# Mutating an antibody Fv against an acyl carrier protein

The target is an acyl carrier protein from Stella: MNIDDRPTLRAADIQAWLATYLAEQMGVPPEMIGPDVPFETYGLDSVDAVVMASALETEFAIEVEPALFLRNPTVDAVYAELEEEGIARIERA

The starting Fv has these variable domains: VH: QVQLQQSGAELVRPGASVTLSCKASGYLFRNGPIHWVKQTPVHGLEWIGTILTRMDLIAYNQKFKGKAILTAGKSSSTAYMELRSLTSEDSAVYYCTGMHKMIYYWGQGTLVTVSA VL: DVVMTQTPLSLPVSLGDQASISCRSSQSLQYGGIPNGLHWYLQKPGQSPNLLIYKASSRASGVPDRFSGSGSGTDFTLKISRVEAEDLGVYFCSQNLRFPLTFGGGTKLEIK

Computed backbone of the complex, before any changes:
């Protein structure tokens, strides 16, 4: 991937999307979804985690490993993988 | 398919407490939240609270704080709701309900009758 | 609190009629532009509520296509294209976007 072609993604947008996605899966308001809580705490099995990675790909127009959420149990670890693998720049502020 | 089986009807005196149970068959509670809902003819459906056992998170409707206590075991397929200091206003049908992968599951309901 | 207002409270119909039920929320049921936390249930006599429609317009598994939901923001509608006897009961809308979770007051669909 050419680094000049990398998208810049806002951490706030990813967090808002994650909260909504997980909240819909669980039938609770997004406000119940904390940014620091490990993803496995929400009861996702490995198939669910792979499906969520595919949905993230579609939402943000990036290509990620199917095991993204299995390998990275928190949102900060996901950001680190996206940056370390040259997939996206993450704007945190 | 997940089924929620609730405990049987309760006839209790004012001032007492009662504990209702909700057992999920087909998975452990770590699969998702359980909501508790009160139904009366006067007020319709009212949300009491939600327990998500894996996160040790409980959200209560402010109206029911102190009245209802939600618990569950992390490895258990059973959620509990204790209703304290019962009055006639607590007479209702109580449901547990949950959602997994966009499928909503409702228990059959537990009738609580508070009578002197 | 998000107040959910259903109309009508009672809806008498003949079998085969079209029925339409309205649900209005006091606040938008969209979060960050993402689809609605609005759901529709049917409670038949002596039964617990059963999900019909989730996210305003998606039919739950096993729900006949004569049921359809529409709307966004604060205004939502449930339609039944041809009412059958098994459709009779009380219909509720609900939202799970904001605490406290809230329900509409119900609409009783009954034979006139």
């Amino acid at each position: 991937m050419n680094i000049d072609d990398r998208p810049t993604l806002r951490a706030a947008d990813i967090q808002a999307w994650l909260a909504t996605y997980l909240a819909e899966q669980m039938g609770v308001p997004p406000e119940m979804i904390g940014p620091d809580v490990p993803f496995e705490t929400y009861g996702l099995d490995s198939v669910d985690a792979v499906v969520m990675a595919s949905a993230l790909e579609t939402e943000f127009a990036i290509e990620v490993e199917p095991a993204l959420f299995l390998r990275n149990p928190t949102v900060d670890a996901v950001y680190a993988e996206l940056e370390e693998e040259g997939i996206a720049r993450i704007e945190r502020a | 398919q997940v089924q929620l089986q609730q405990s049987g009807a309760e006839l209790v005196r004012p001032g007492a407490s009662v504990t209702l149970s909700c057992k999920a068959s087909g998975y452990l509670f770590r699969n998702g939240p359980i909501h508790w809902v009160k139904q009366t003819p006067v007020h319709g459906l009212e949300w009491i609270g939600t327990i998500l056992t894996r996160m040790d998170l409980i959200a209560y409707n402010q109206k029911f704080k102190g009245k209802a206590i939600l618990t569950a075991g992390k490895s258990s397929s059973t959620a509990y709701m204790e209703l304290r200091s019962l009055t006639s206003e607590d007479s209702a049908v109580y449901y547990c309900t949950g959602m997994h992968k966009m499928i909503y599951y409702w228990g059959q309901g537990t009738l609580v009758t508070v009578s002197a | 609190d998000v107040v959910m207002t259903q109309t009508p409270l009672s809806l008498p119909v003949s079998l085969g009629d079209q029925a339409s039920i309205s649900c209005r929320s006091s606040q938008s049921l969209q979060y960050g532009g993402i689809p609605n936390g609005l759901h529709w249930y049917l409670q038949k006599p002596g039964q617990s509520p059963n999900l019909l429609i989730y996210k305003a317009s998606s039919r739950a598994s096993g729900v006949p296509d004569r049921f359809s939901g529409s709307g966004s923001g604060t205004d939502f509608t449930l339609k039944i294209s041809r009412v059958e006897a098994e459709d009779l009961g009380v219909y509720f809308c609900s939202q799970n976007l904001r605490f406290p979770l809230t329900f509409g007051g119900g609409t009783k669909l009954e034979i006139k």

The site centres on the target's Glu24–Met32 segment, where a loop connects helical stretches. It extends to the helix face bearing Ala16 and Thr20, and to Thr41–Gly43 and Asp48. Antibody residues are marked HC (heavy chain) or LC (light chain) and numbered sequentially along each chain; unmarked residues belong to the target. All structures and binding effects here are computational predictions, which only experiment could confirm. Each step mutates the incumbent, the best design so far.

## Step 1

HC Arg30Lys/Arg54Ala is combined with LC Leu97Tyr/Leu101Tyr. HC Arg30 has no lasting contact, HC Arg54 hydrogen-bonds to the Glu40 and Thr41 backbone, and LC Leu97 and Leu101 rest against Pro30 and Pro29, respectively. The set is expected to reduce affinity. No reliable complex emerges, so lost hydrogen bonds and crowding at the prolines are only possible explanations.

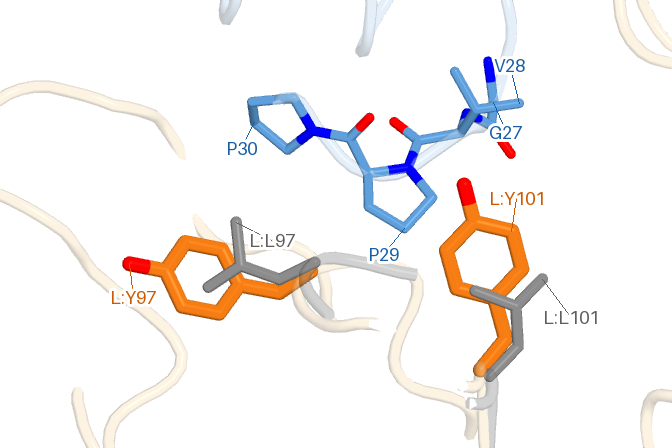
LC Leu97Tyr/Leu101Tyr overlaid on the earlier pose near Gly27–Pro30, with old side chains gray, new ones orange and target residues blue. These views use one predicted model apiece and draw its polar contacts as dashes; the text counts only contacts that most of the models share.

## Step 2

HC His35Asp/Leu57Phe replaces a histidine that hydrogen-bonds to the Gly27 backbone and a leucine lying against Met32. The variant is predicted to bind worse. Its placement is uncertain, but the shorter, charged aspartate may be unable to reproduce the histidine's bond.

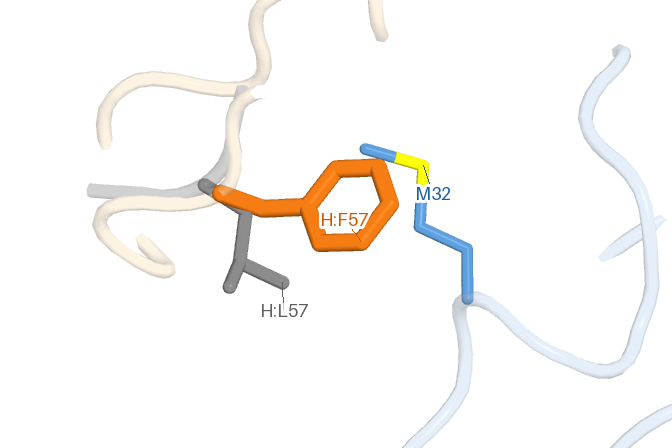
HC Leu57Phe overlaid on the earlier pose beside Met32.

## Step 3

HC Tyr104Glu accompanies LC Pro35Glu/Lys55Glu/Phe99Leu. HC Tyr104 grazes Gly27, LC Pro35 has no regular partner, LC Lys55 forms a salt bridge with Glu24, and LC Phe99 covers Pro29, Glu31 and Met32. Reduced affinity is expected. The binding geometry is unresolved, although added glutamates plausibly repel this acidic target, especially opposite Glu24.

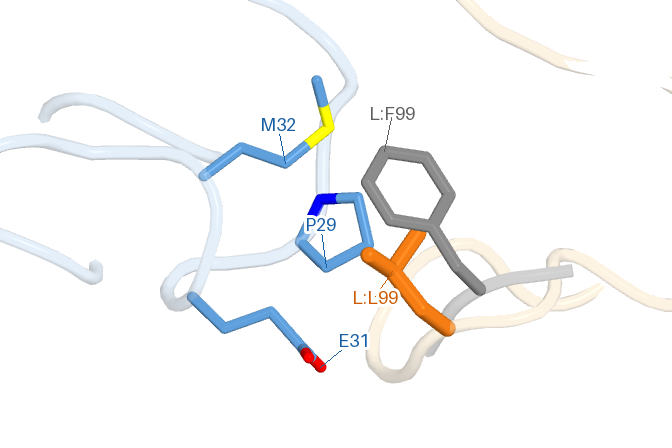
LC Phe99Leu with Pro29, Glu31 and Met32.

## Step 4

HC Tyr104Val alone shrinks the residue that grazes Gly27. This is expected to enhance affinity, and it is carried forward. The valine makes no persistent target contact, but HC Lys101 gains a backbone hydrogen bond with Gln25, while HC Met55 leaves Thr41. The benefit is probably indirect, perhaps a resettling of CDR-H3.

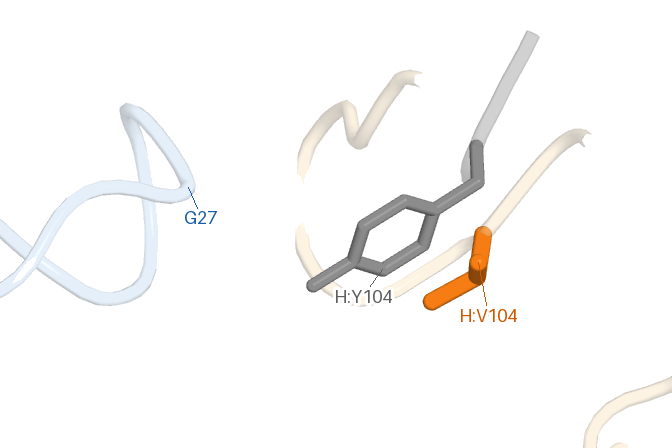
HC Tyr104Val near Gly27.

## Step 5

HC Gly32Leu/His100Ala/Lys101Asn is paired with LC Asn96Phe. HC Gly32 brushes Met26, HC His100 brushes Gln25, and LC Asn96 skims Gly27–Pro30. HC Lys101 has its Gln25 bond and now bridges to Asp48. The prediction is worse binding. HC Asn101 retains the backbone bond but cannot form the salt bridge, a likely cost that the other mutations offset with no firm contact.

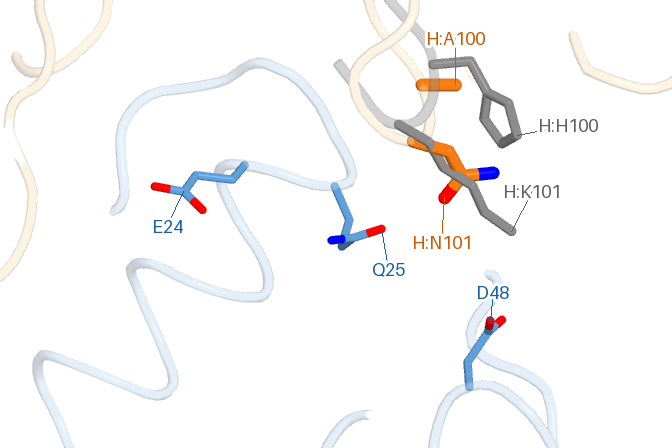
HC His100Ala/Lys101Asn with Glu24, Gln25 and Asp48.

## Step 6

HC Pro33Ala/Arg54Gln comes with LC Gly37Phe/Arg98Gln. HC Pro33 lies against Met26–Val28, and HC Arg54 bonds to the Glu40 backbone while touching Tyr42 and Gly43. LC Gly37 has no stable contact, and LC Arg98 only approaches Pro29 and Glu31. The variant is predicted to bind better and becomes the incumbent.

Unlike proline, alanine has a backbone NH to donate, and HC Ala33 forms a main-chain hydrogen bond with Met26. HC Gln54 meets Met26 and bonds to the Tyr42 backbone, LC Phe37 reaches Thr20 and Pro30, and LC Gln98 stays peripheral. Any of these may contribute, as none is tested alone.

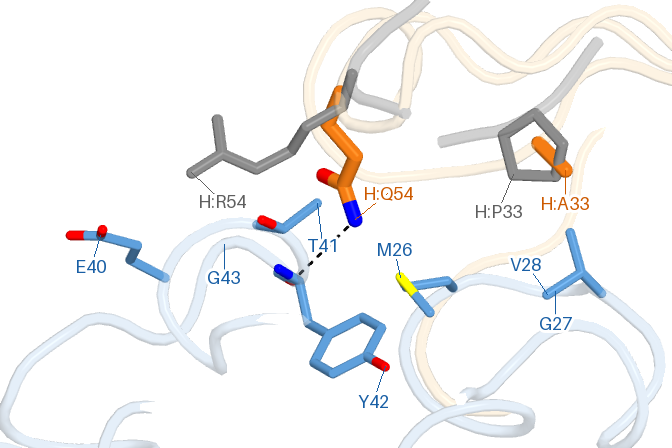
HC Pro33Ala/Arg54Gln with Met26–Val28 and Glu40–Gly43.

## Step 7

HC Ala33Val enlarges the residue bonded to Met26, while LC Leu97Val shortens one loosely adjoining Pro29–Glu31. Together they are expected to reduce affinity. HC Val33 touches Met26 and Val28, but its backbone bond is gone, as is one from HC His100 to Gln25. A branched side chain may hold the main chains apart.

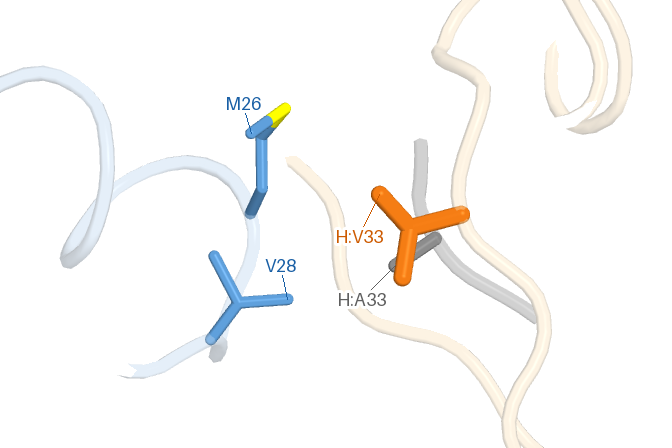
HC Ala33Val near Met26 and Val28, with the old binder overlaid on the new pose.

## Step 8

HC Met99Tyr places an aromatic ring where methionine contacts Gly27. Binding is predicted to worsen. The tyrosine touches both Met26 and Gly27, yet HC Ala33, His35 and His100 lose their hydrogen bonds to the target backbone. The ring appears too bulky for this close approach.

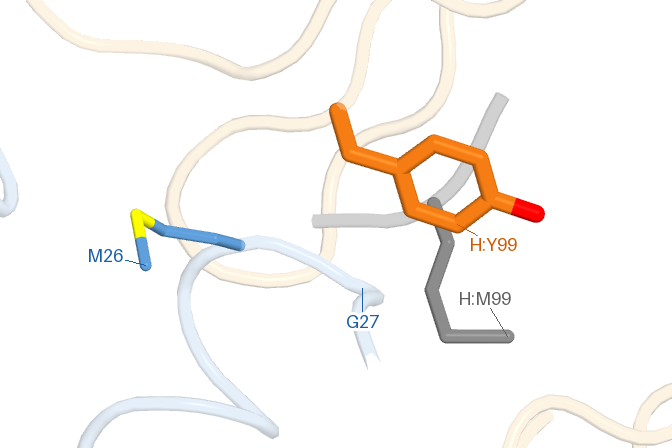
HC Met99Tyr with Met26 and Gly27.

## Step 9

HC Gly32Arg adds a long, cationic side chain at a position just touching Met26. The mutation is expected to reduce affinity. The arginine only skirts Tyr42, Gly43 and Asp48, while HC Ala33 loses its Met26 bond and HC Met55 leaves Met26 and Tyr42. Glycine may permit a loop shape that larger residues disturb.

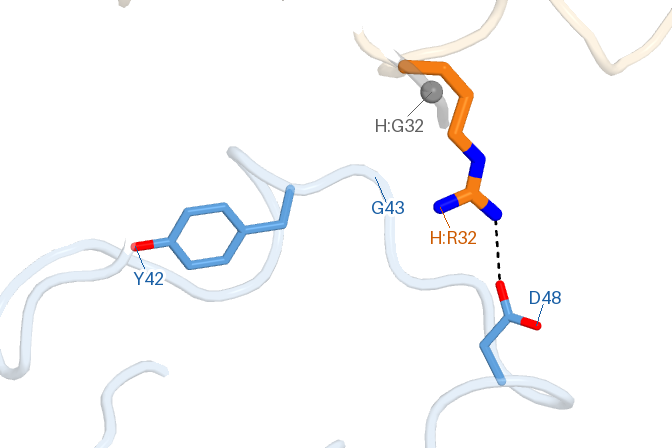
HC Gly32Arg near Tyr42, Gly43 and Asp48, with the old binder overlaid on the new pose.

## Step 10

HC Asn31Tyr/Leu57Gln/Lys101Leu joins LC Asn96Tyr. HC Asn31 lightly contacts Gln25, Met26 and Gly43, HC Leu57 grazes Val28, and LC Asn96 grazes Pro29 and Pro30. HC Lys101 bonds to the Glu24 and Gln25 backbone and pairs with Asp48. This design is predicted to bind worse. HC Tyr31 settles against Gly43, but HC Leu101 keeps neither the hydrogen bonds nor the salt bridge, again suggesting that the lysine matters.

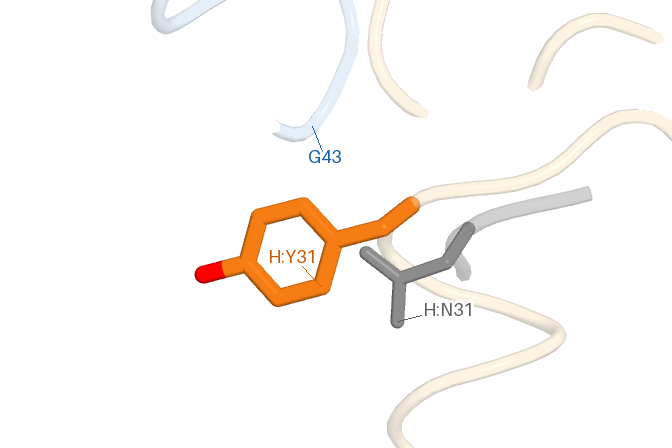
HC Asn31Tyr beside Gly43.

## Step 11

HC Gly32Gln and LC Phe99Asp replace the glycine near Met26 and the ring covering Pro29 and Met32. A large reduction in affinity is expected. No dependable pose is found. Aspartate would put negative charge on a nonpolar patch beside Glu31, although the glutamine may share responsibility.

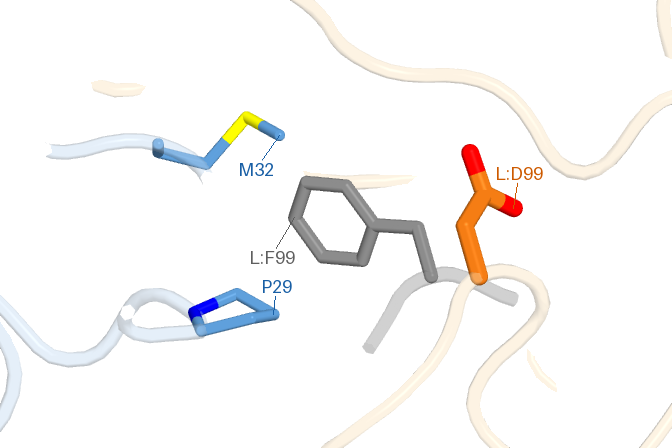
LC Phe99Asp overlaid on the earlier pose beside Pro29 and Met32.

## Step 12

HC Asn31Asp charges the residue bordering Gln25, Met26 and Gly43 with little change in size. Worse binding is predicted. The aspartate contacts Gly43, but HC Ala33 and His100 lose their bonds to Met26 and Gln25. Repulsion from the acidic surface may displace the loops.

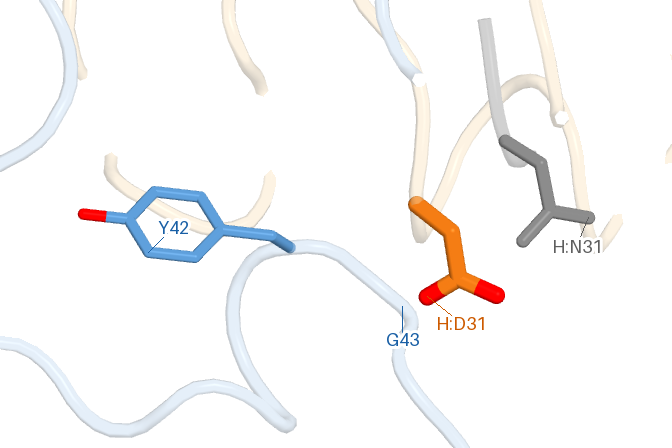
HC Asn31Asp near Tyr42 and Gly43.

## Step 13

HC Leu57Met/His100Arg is combined with LC Leu97Ala/Phe99Gln. HC Leu57 grazes Val28, HC His100 bonds to the Gln25 backbone, LC Leu97 borders Pro29–Glu31, and LC Phe99 covers Pro29 and Met32. Predicted affinity is essentially unchanged, so the incumbent stays. HC Arg100 keeps the Gln25 bond, adds bonds to the Tyr42 and Gly43 backbone, and pairs with Asp48. HC Met57 reaches Met32, and LC Gln99 bonds to Glu31. These gains may be cancelled by losing the phenyl ring's packing.

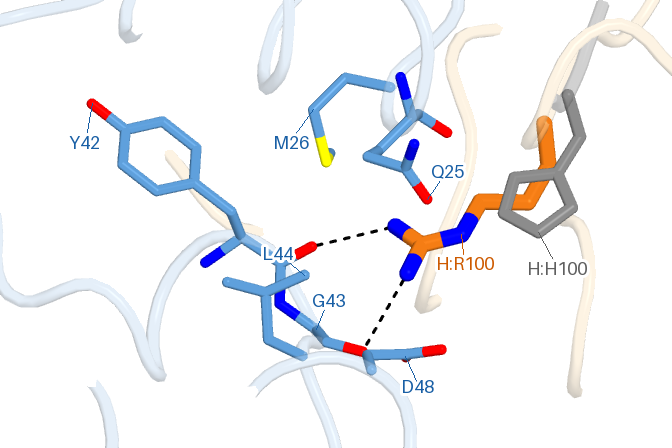
HC His100Arg with Gln25, Met26, Tyr42–Leu44 and Asp48.

## Step 14

LC Ile34Tyr/Pro35Val alters an isoleucine touching Ala16, Trp17 and Thr20, and a proline without a consistent partner. The pair is expected to enhance affinity and is retained. LC Tyr34 lies against Ala16 and hydrogen-bonds to Thr20, which LC Val35 also contacts, while LC Phe99 gains a backbone hydrogen bond to Glu31. The two probably complement threonine's mix of hydroxyl and methyl groups, though their shares are unknown.

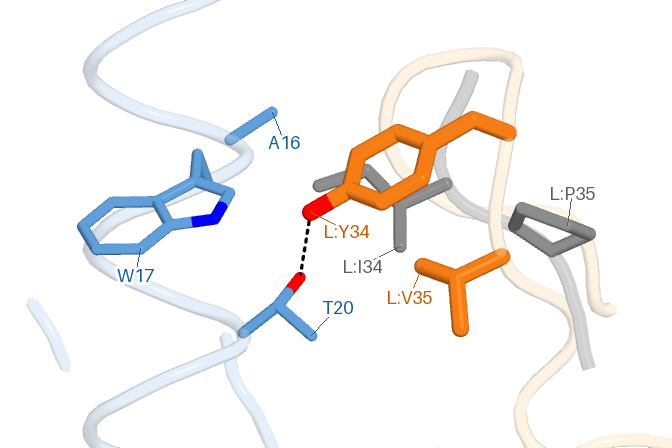
LC Ile34Tyr/Pro35Val with Ala16, Trp17 and Thr20.

## Step 15

LC Tyr31Ser/Leu97Asn changes a ring spanning Ala16, Ala19 and Pro30, and the leucine bordering Pro29–Glu31. The variant is predicted to bind worse. LC Ser31 only brushes Thr20 and Pro30, LC Asn97 remains marginal, and HC Ala33 loses its Met26 bond. Serine is probably too small to cover this nonpolar surface.

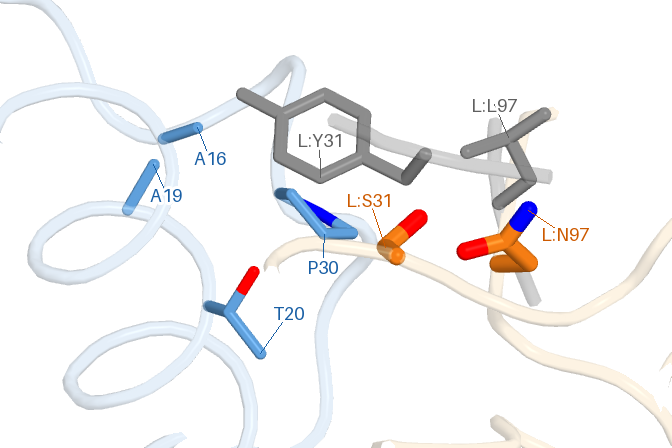
LC Tyr31Ser/Leu97Asn with Ala16, Ala19, Thr20 and Pro30.

## The resulting design and the target's preferences

The best design overall is the incumbent from step 14: VH: QVQLQQSGAELVRPGASVTLSCKASGYLFRNGAIHWVKQTPVHGLEWIGTILTQMDLIAYNQKFKGKAILTAGKSSSTAYMELRSLTSEDSAVYYCTGMHKMIVYWGQGTLVTVSA VL: DVVMTQTPLSLPVSLGDQASISCRSSQSLQYGGYVNFLHWYLQKPGQSPNLLIYKASSRASGVPDRFSGSGSGTDFTLKISRVEAEDLGVYFCSQNLQFPLTFGGGTKLEIK

It carries HC Pro33Ala/Arg54Gln/Tyr104Val and LC Ile34Tyr/Pro35Val/Gly37Phe/Arg98Gln. It is predicted to bind far better than the starting Fv, with moderate confidence in the modelled interface.

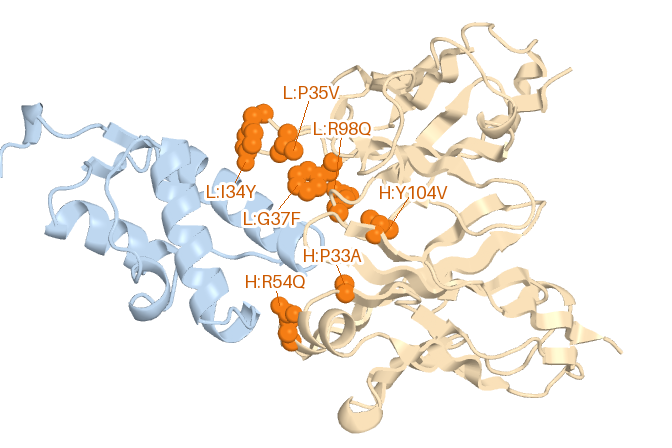
The final complex, with the target pale blue, the binder pale orange and side chains that differ from the start as orange spheres.

The predictions favor a heavy chain that hydrogen-bonds to the Glu24–Gly27 backbone through HC Ala33, His35 and His100–Met102. This appears to need a small residue at HC 33, glycine at HC 32 and a flexible, non-aromatic side chain at HC 99. Nearby, HC Leu52, Gln54 and Met55 enclose Met26, with the glutamine also bonding to Tyr42, while HC Lys101 and LC Lys55 supply positive charges for Asp48 and Glu24.

On the light chain, the predictions favor aromatic and nonpolar cover for Ala16, Ala19, Thr20, Pro29, Pro30 and Met32, provided by LC Tyr31, Tyr34, Val35, Phe37 and Phe99, with a hydroxyl at LC 34 for Thr20. They disfavor added acidic residues, removal of the salt-bridging lysines, and bulk that gains side-chain contact at the expense of backbone hydrogen bonds.